Student: The target is a FeoA-like domain-containing ferrous iron transporter protein from Bacteroidota.

Target sequence: MTETHLTLADIPKGSKAEVIGFHDIPLSLRLMELGFAPGAEIKVDCHAPLGCPVCISLDGDYHLTLRKSEAETIEVKLV

Starting minibinder: SEEEEIFEFAEYMKENAPPKYRKYFEKPPKSPEEAIDVIAEVLGELDPDIAKILRKKFKSGNVRKALRYADWLLKQLAKQ

Modelled complex:
């Protein structure tokens, strides 16, 4: 319960992570539509200057970009 | 099977949802479609669009992901 809470915005290029939840329920609806379900695997492919957008690979196949504000709402654990 | 998982989650929700949502569980679901409706309506209490998204995901065959999201949502509902 008192673990370090990482968001997708906090992990560096090349890191792999697993989605564990969200910090913003209304936004999670959009994120779920894009494929961000708890248990999904994410690899961070790049960070643009100033950290926005964040480029990721979802479940090994699906490439997305997210705004930093969106990535900050996705709670993850490193794998 | 996916249908069994949907029924199992509806029963899990019955046991774990806050008591104020018990009205949704008065009649046991008789089909996977009814179980999906119960899941979607209960979790829709968090946000009106949740029911729509969950029904869409269950119908499109994304059952496992829909159930993982539903489980996370149930935990949020229980915190209220």
């Amino acid at each position: 319960m008192t673990e370090t809470h990482l968001t997708l915005a906090d992990i560096p290029k090349g890191s792999k992570a697993e989605v564990i939840g969200f910090h913003d329920i209304p936004l999670s609806l959009r994120l779920m539509e894009l494929g961000f379900a708890p248990g999904a695997e994410i690899k961070v492919d790049c960070h643009a200057p100033l950290g926005c957008p964040v480029c990721i690979s979802l479940d090994g196949d699906y490439h997305l970009t997210l705004r930093k504000s969106e990535a900050e709402t996705i709670e993850v654990k490193l794998v | 099977s996916e249908e069994e998982e949907i029924f199992e989650f509806a029963e899990y929700m019955k046991e774990n949802a806050p008591p104020k949502y018990r009205k949704y569980f008065e009649k046991p679901p008789k089909s996977p479609e009814e179980a999906i409706d119960v899941i979607a309506e209960v979790l829709g209490e968090l946000d009106p669009d949740i029911a729509k998204i969950l029904r869409k995901k269950f119908k499109s065959g994304n059952v496992r992901k829909a159930l993982r999201y539903a489980d996370w949502l149930l935990k949020q509902l229980a915190k209220q």

All structures and outcomes here are computed, with no experimental confirmation.

The first variant changes the binder's A to G at position 40, which has no steady target contact, and K to D at position 65, which touches target A37 and pairs with target D59. What happens?

Tutor: The modelled interface improves, making this the parent. Binder D65 still touches A37, and binder K57 gains a hydrogen bond to target M32's backbone. The salt bridge seems dispensable, though neither replacement can be credited alone.

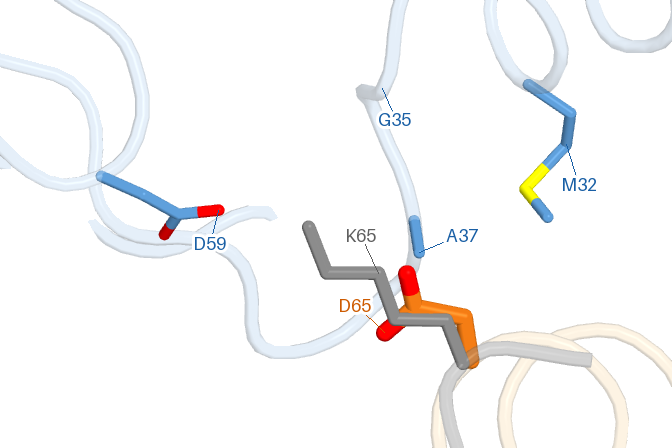
K to D at position 65 (old side chain gray, new orange), near target A37 and D59 (blue). In every panel, a dashed line is a polar contact in that particular model; some don't hold up in repeat predictions, and the text doesn't count them.

Student: What about I to K at position 53, which rests on target L29 and E33, with L to M at position 73, which grazes target I25?

Tutor: Predicted binding diminishes sharply. The methionine packs against I25 and the lysine pairs with E33, but binder K56 loses that pairing. The lysines may compete.

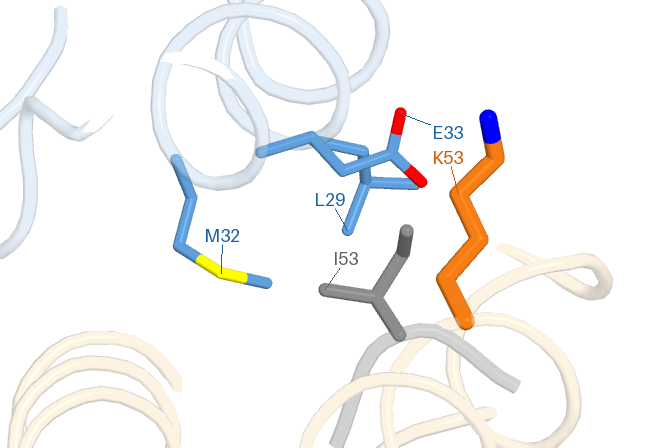
I to K at position 53, near target L29 and E33.

Student: And I to H at position 53, with Y to D at position 69? That tyrosine contacts target F22, S28, L29, M32 and P38, hydrogen-bonding to S28.

Tutor: This is computed to be highly unfavorable, and no reliable binding arrangement emerges. Putting charge against a largely nonpolar patch is a plausible cause.

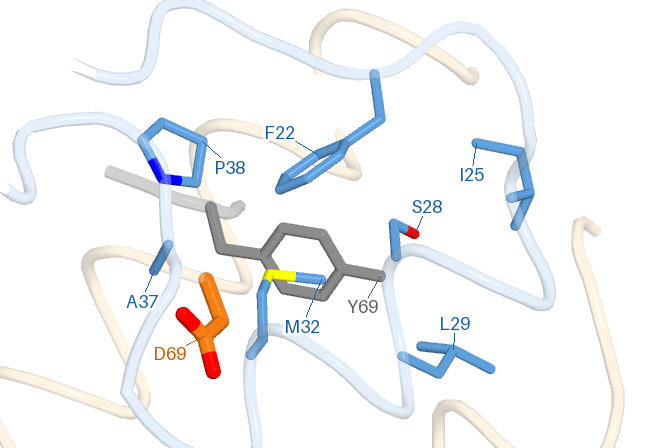
Y to D at position 69, near target F22, S28 and M32.

Student: Next is L to A at position 46 and R to H at position 68, which touch target I25 and P38 respectively.

Tutor: The modelled interface deteriorates greatly. Histidine keeps P38 and hydrogen-bonds to its backbone, but the alanine and binder Q76 both lose I25, which may outweigh the gains.

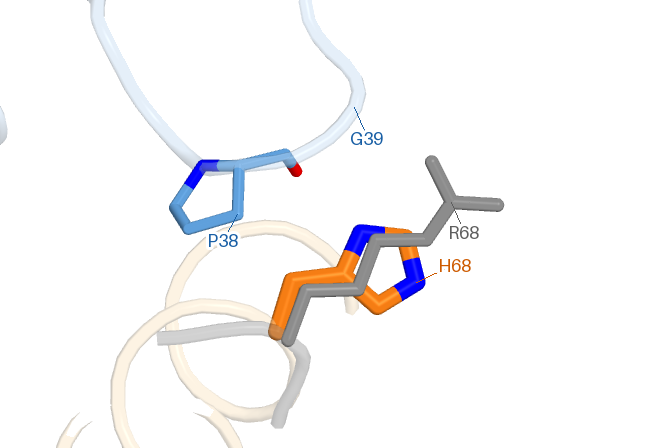
R to H at position 68, near target P38 and G39.

Student: What of D to Y at position 49, which skims target L29, plus I to D at position 53?

Tutor: Expected affinity falls steeply. Tyrosine still only skims L29, while aspartate gives up the isoleucine's packing and probably repels nearby target E33.

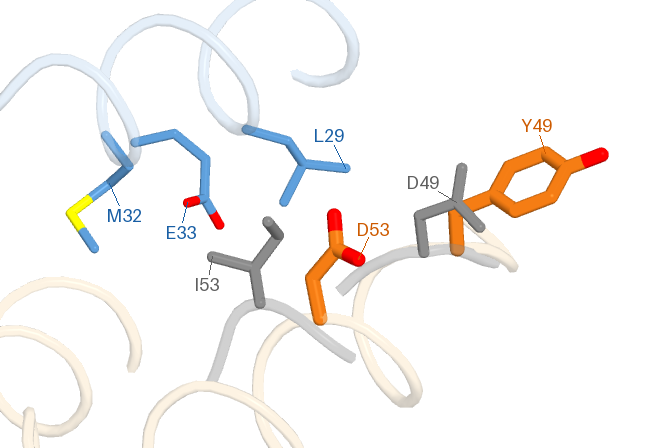
I to D at position 53 and D to Y at position 49, near target L29 and E33.

Student: Suppose R to H at position 68 comes with I to T at position 50, which lies against target L29?

Tutor: That is predicted to diminish binding strongly. Threonine keeps L29, but histidine hardly reaches target P38, and binder I53 leaves target E33. Looser packing may be responsible.

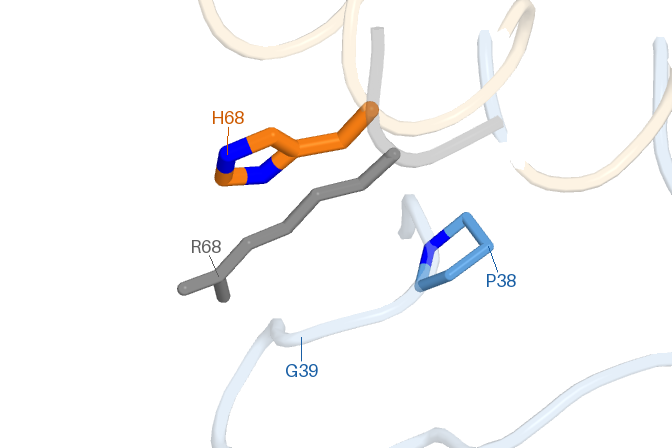
R to H at position 68, beside target P38 and G39.

Student: How about Y to F at position 69, with Q to N at position 76, which contacts target I25?

Tutor: The pair is computed to be very unfavorable. Both retain their packing, but the hydrogen bond to target S28 disappears. Either that loss or the shorter asparagine could matter.

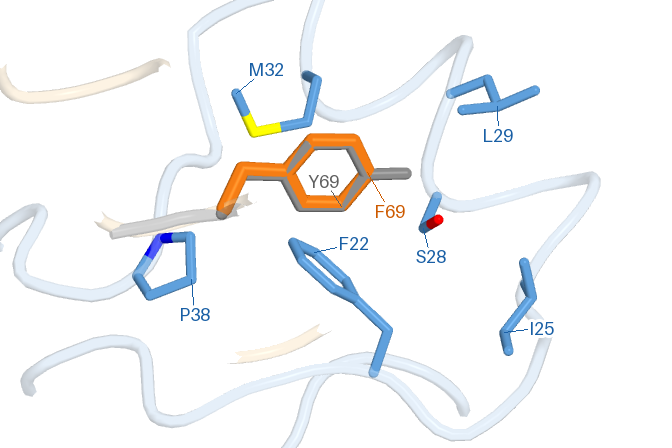
Y to F at position 69, near target F22 and S28.

Student: Now K to L at position 57, which touches and hydrogen-bonds to target M32, and W to D at position 72, which covers target G21, F22 and I25?

Tutor: The modelled interface deteriorates. Leucine only brushes M32. Aspartate keeps G21 and bonds to F22's backbone but loses I25, and binder Y69 loses target L29 and P38. The large ring is probably missed.

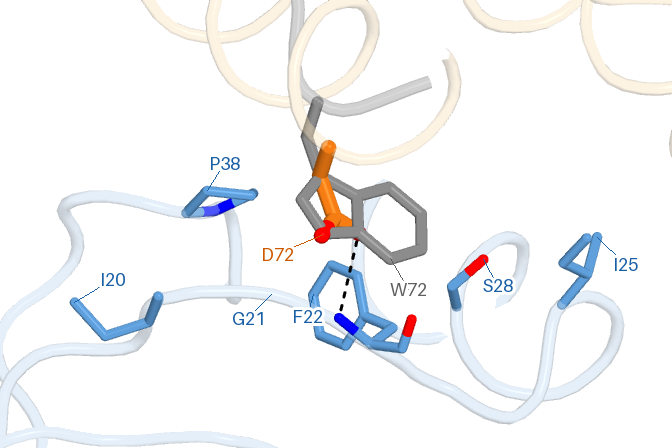
W to D at position 72, near target G21, F22 and I25.

Student: What about D to R at position 47 and D to E at position 49? The former rests on target L29, and the latter grazes it.

Tutor: They are expected to reduce affinity greatly. Arginine scarcely reaches target I25, glutamate has no steady partner, and binder K56 loses its salt bridge to target E33. Contacts gained elsewhere apparently cannot compensate.

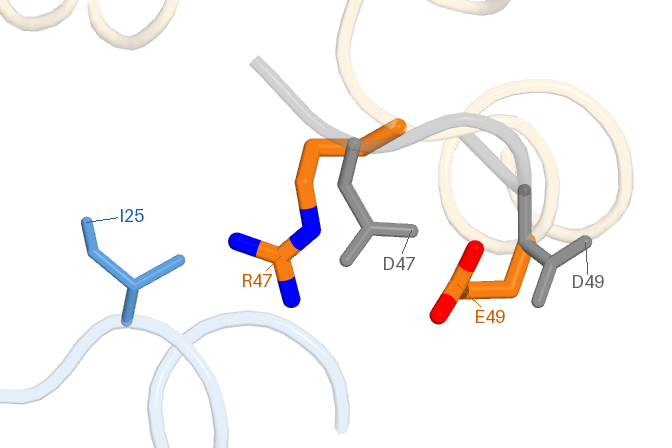
D to R at position 47 and D to E at position 49, near target I25, with the old binder overlaid on the new pose.

Student: And K to L at position 57 again, with I to V at position 6, which has no steady target contact?

Tutor: This is predicted to boost binding and becomes the parent. Leucine only brushes target M32, valine adds no contact, and binder Y69 loses target P38. The contacts don't explain the gain.

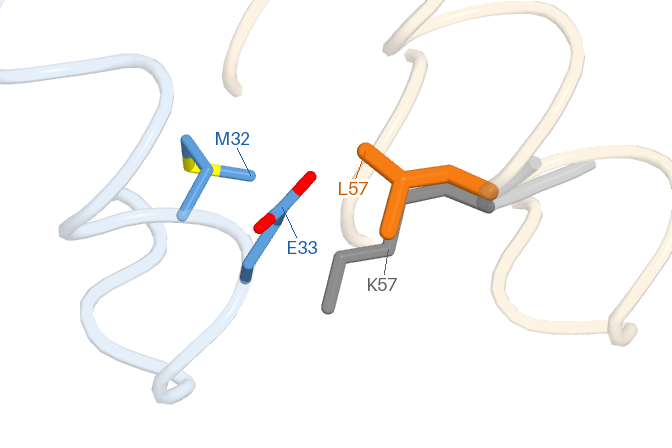
K to L at position 57, near target M32 and E33.

Student: Then L to I at position 57, with R to Q at position 68, which leans on target P38?

Tutor: Predicted binding drops sharply. The binder cannot be placed reliably, so there are no contacts to explain why.

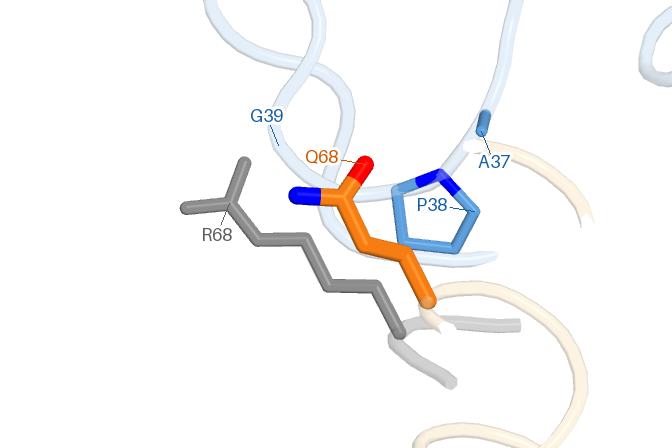
R to Q at position 68, near target A37, P38 and G39.

Student: Consider A to I at position 66, which lacks steady contact, and W to F at position 72, now against target G21, F22, I25 and P38.

Tutor: The variant is computed to be unfavorable. Phenylalanine keeps all but P38, and isoleucine adds no contact. The smaller ring may cover less, or isoleucine may crowd the binder.

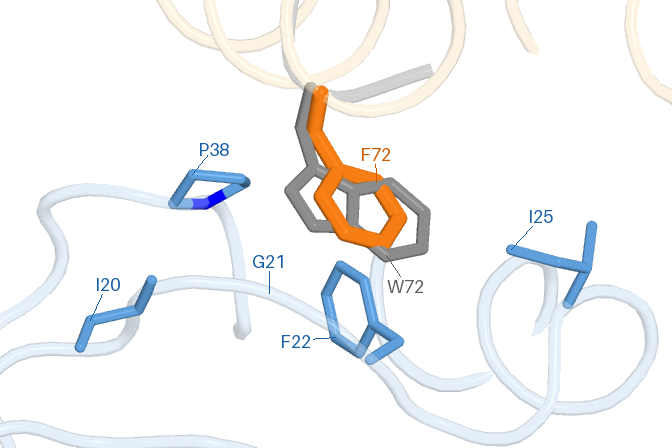
W to F at position 72, near target F22, I25 and P38.

Student: What follows from D to T at position 47, which lightly touches target I25, P26 and L29, and L to M at position 57, which brushes target M32?

Tutor: The modelled interface deteriorates severely. Methionine settles against M32, but threonine has no lasting contact, hinting that this loop's reach matters.

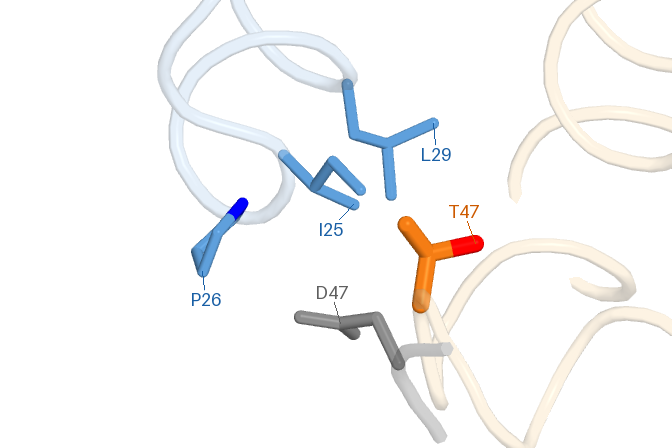
D to T at position 47, near target I25, P26 and L29.

Student: And D to H at position 47, with N to R at position 62, a loop residue without steady target contact?

Tutor: These are expected to enhance affinity, giving a new parent. Histidine lies against target P26 and L29, while arginine hydrogen-bonds to the backbone of target M32 and E33. A ring suits nonpolar surfaces and arginine suits carbonyls near a helix end, so either may contribute.

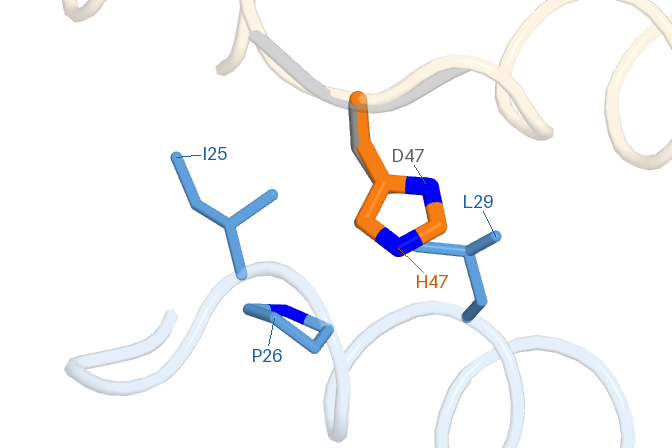
D to H at position 47, near target I25, P26 and L29.

Student: What about R to L at position 22, without steady contact, and I to V at position 53, still against target L29 and E33?

Tutor: Predicted binding is about unchanged, so the parent stays. Valine keeps only L29 and binder R62 loses its bond to E33, but binder Y69 regains L29, perhaps compensating.

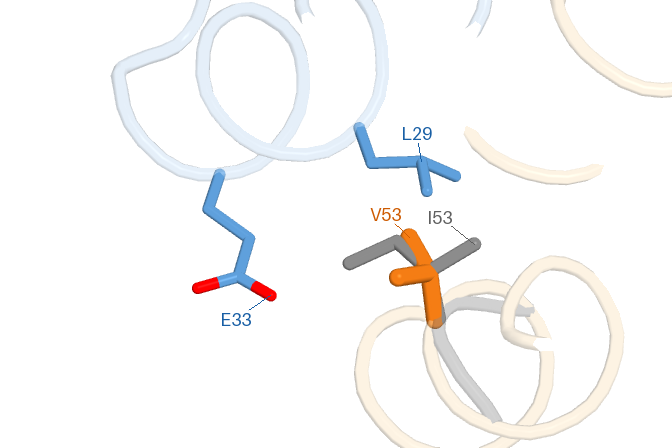
I to V at position 53, near target L29 and E33.

Student: And K to R at position 14, also without steady contact, plus Y to F at position 69, now touching target F22, S28 and M32?

Tutor: The modelled interface holds roughly level, and the parent remains. Phenylalanine loses the S28 hydrogen bond but keeps the packing and adds target L29. The hydroxyl seems dispensable here, so phenylalanine's earlier setback may reflect its partner replacement or that parent.

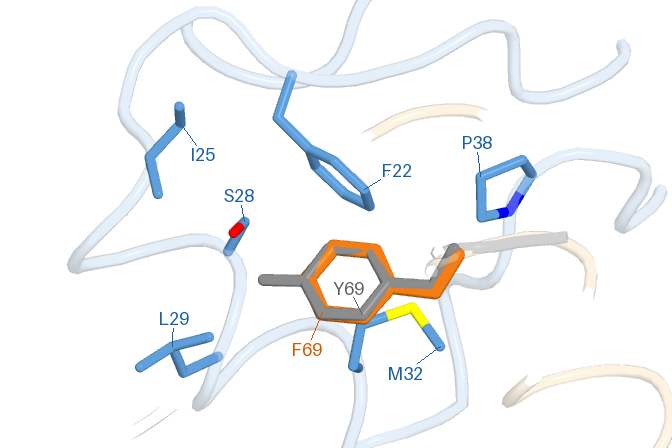
Y to F at position 69, near target F22, S28 and L29.

Student: What of I to L at position 53 with Y to L at position 69?

Tutor: Expected affinity is greatly reduced. Binder L53 adds target M32, but binder L69 touches only M32, losing target F22 and S28. Spanning that patch probably takes a ring.

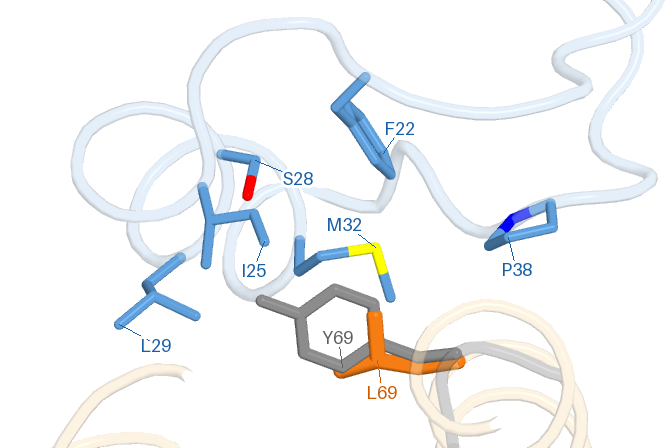
Y to L at position 69, near target F22, S28 and M32.

Student: Which design is best overall?

Tutor: The current parent, whose confidently modelled interface is far better than the start's. It carries V6, G40, H47, L57, R62 and D65.

Its sequence: SEEEEVFEFAEYMKENAPPKYRKYFEKPPKSPEEAIDVIGEVLGELHPDIAKILRKLFKSGRVRDALRYADWLLKQLAKQ

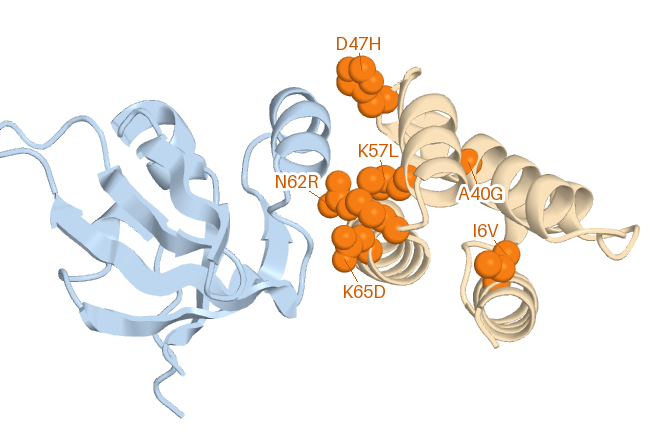
The final complex, with target pale blue, binder pale orange and changed side chains as orange spheres.

Student: So what does this target want from a binder?

Tutor: The predictions favor an aromatic ring at binder position 69, against target F22, S28 and M32, and tryptophan at 72, over target G21, F22 and I25. Position 53 suits isoleucine or valine against target L29.

Around that core, they favor binder H47 on target P26 and L29, binder R62 on the backbone of target M32 and E33, binder K56 paired with target E33, and binder D65 and R68 on target A37 and P38.

They disfavor charge at 53 or 69, smaller residues at 72, arginine or threonine at 47, and replacing binder R68. Because replacements come in pairs, each preference remains an inference.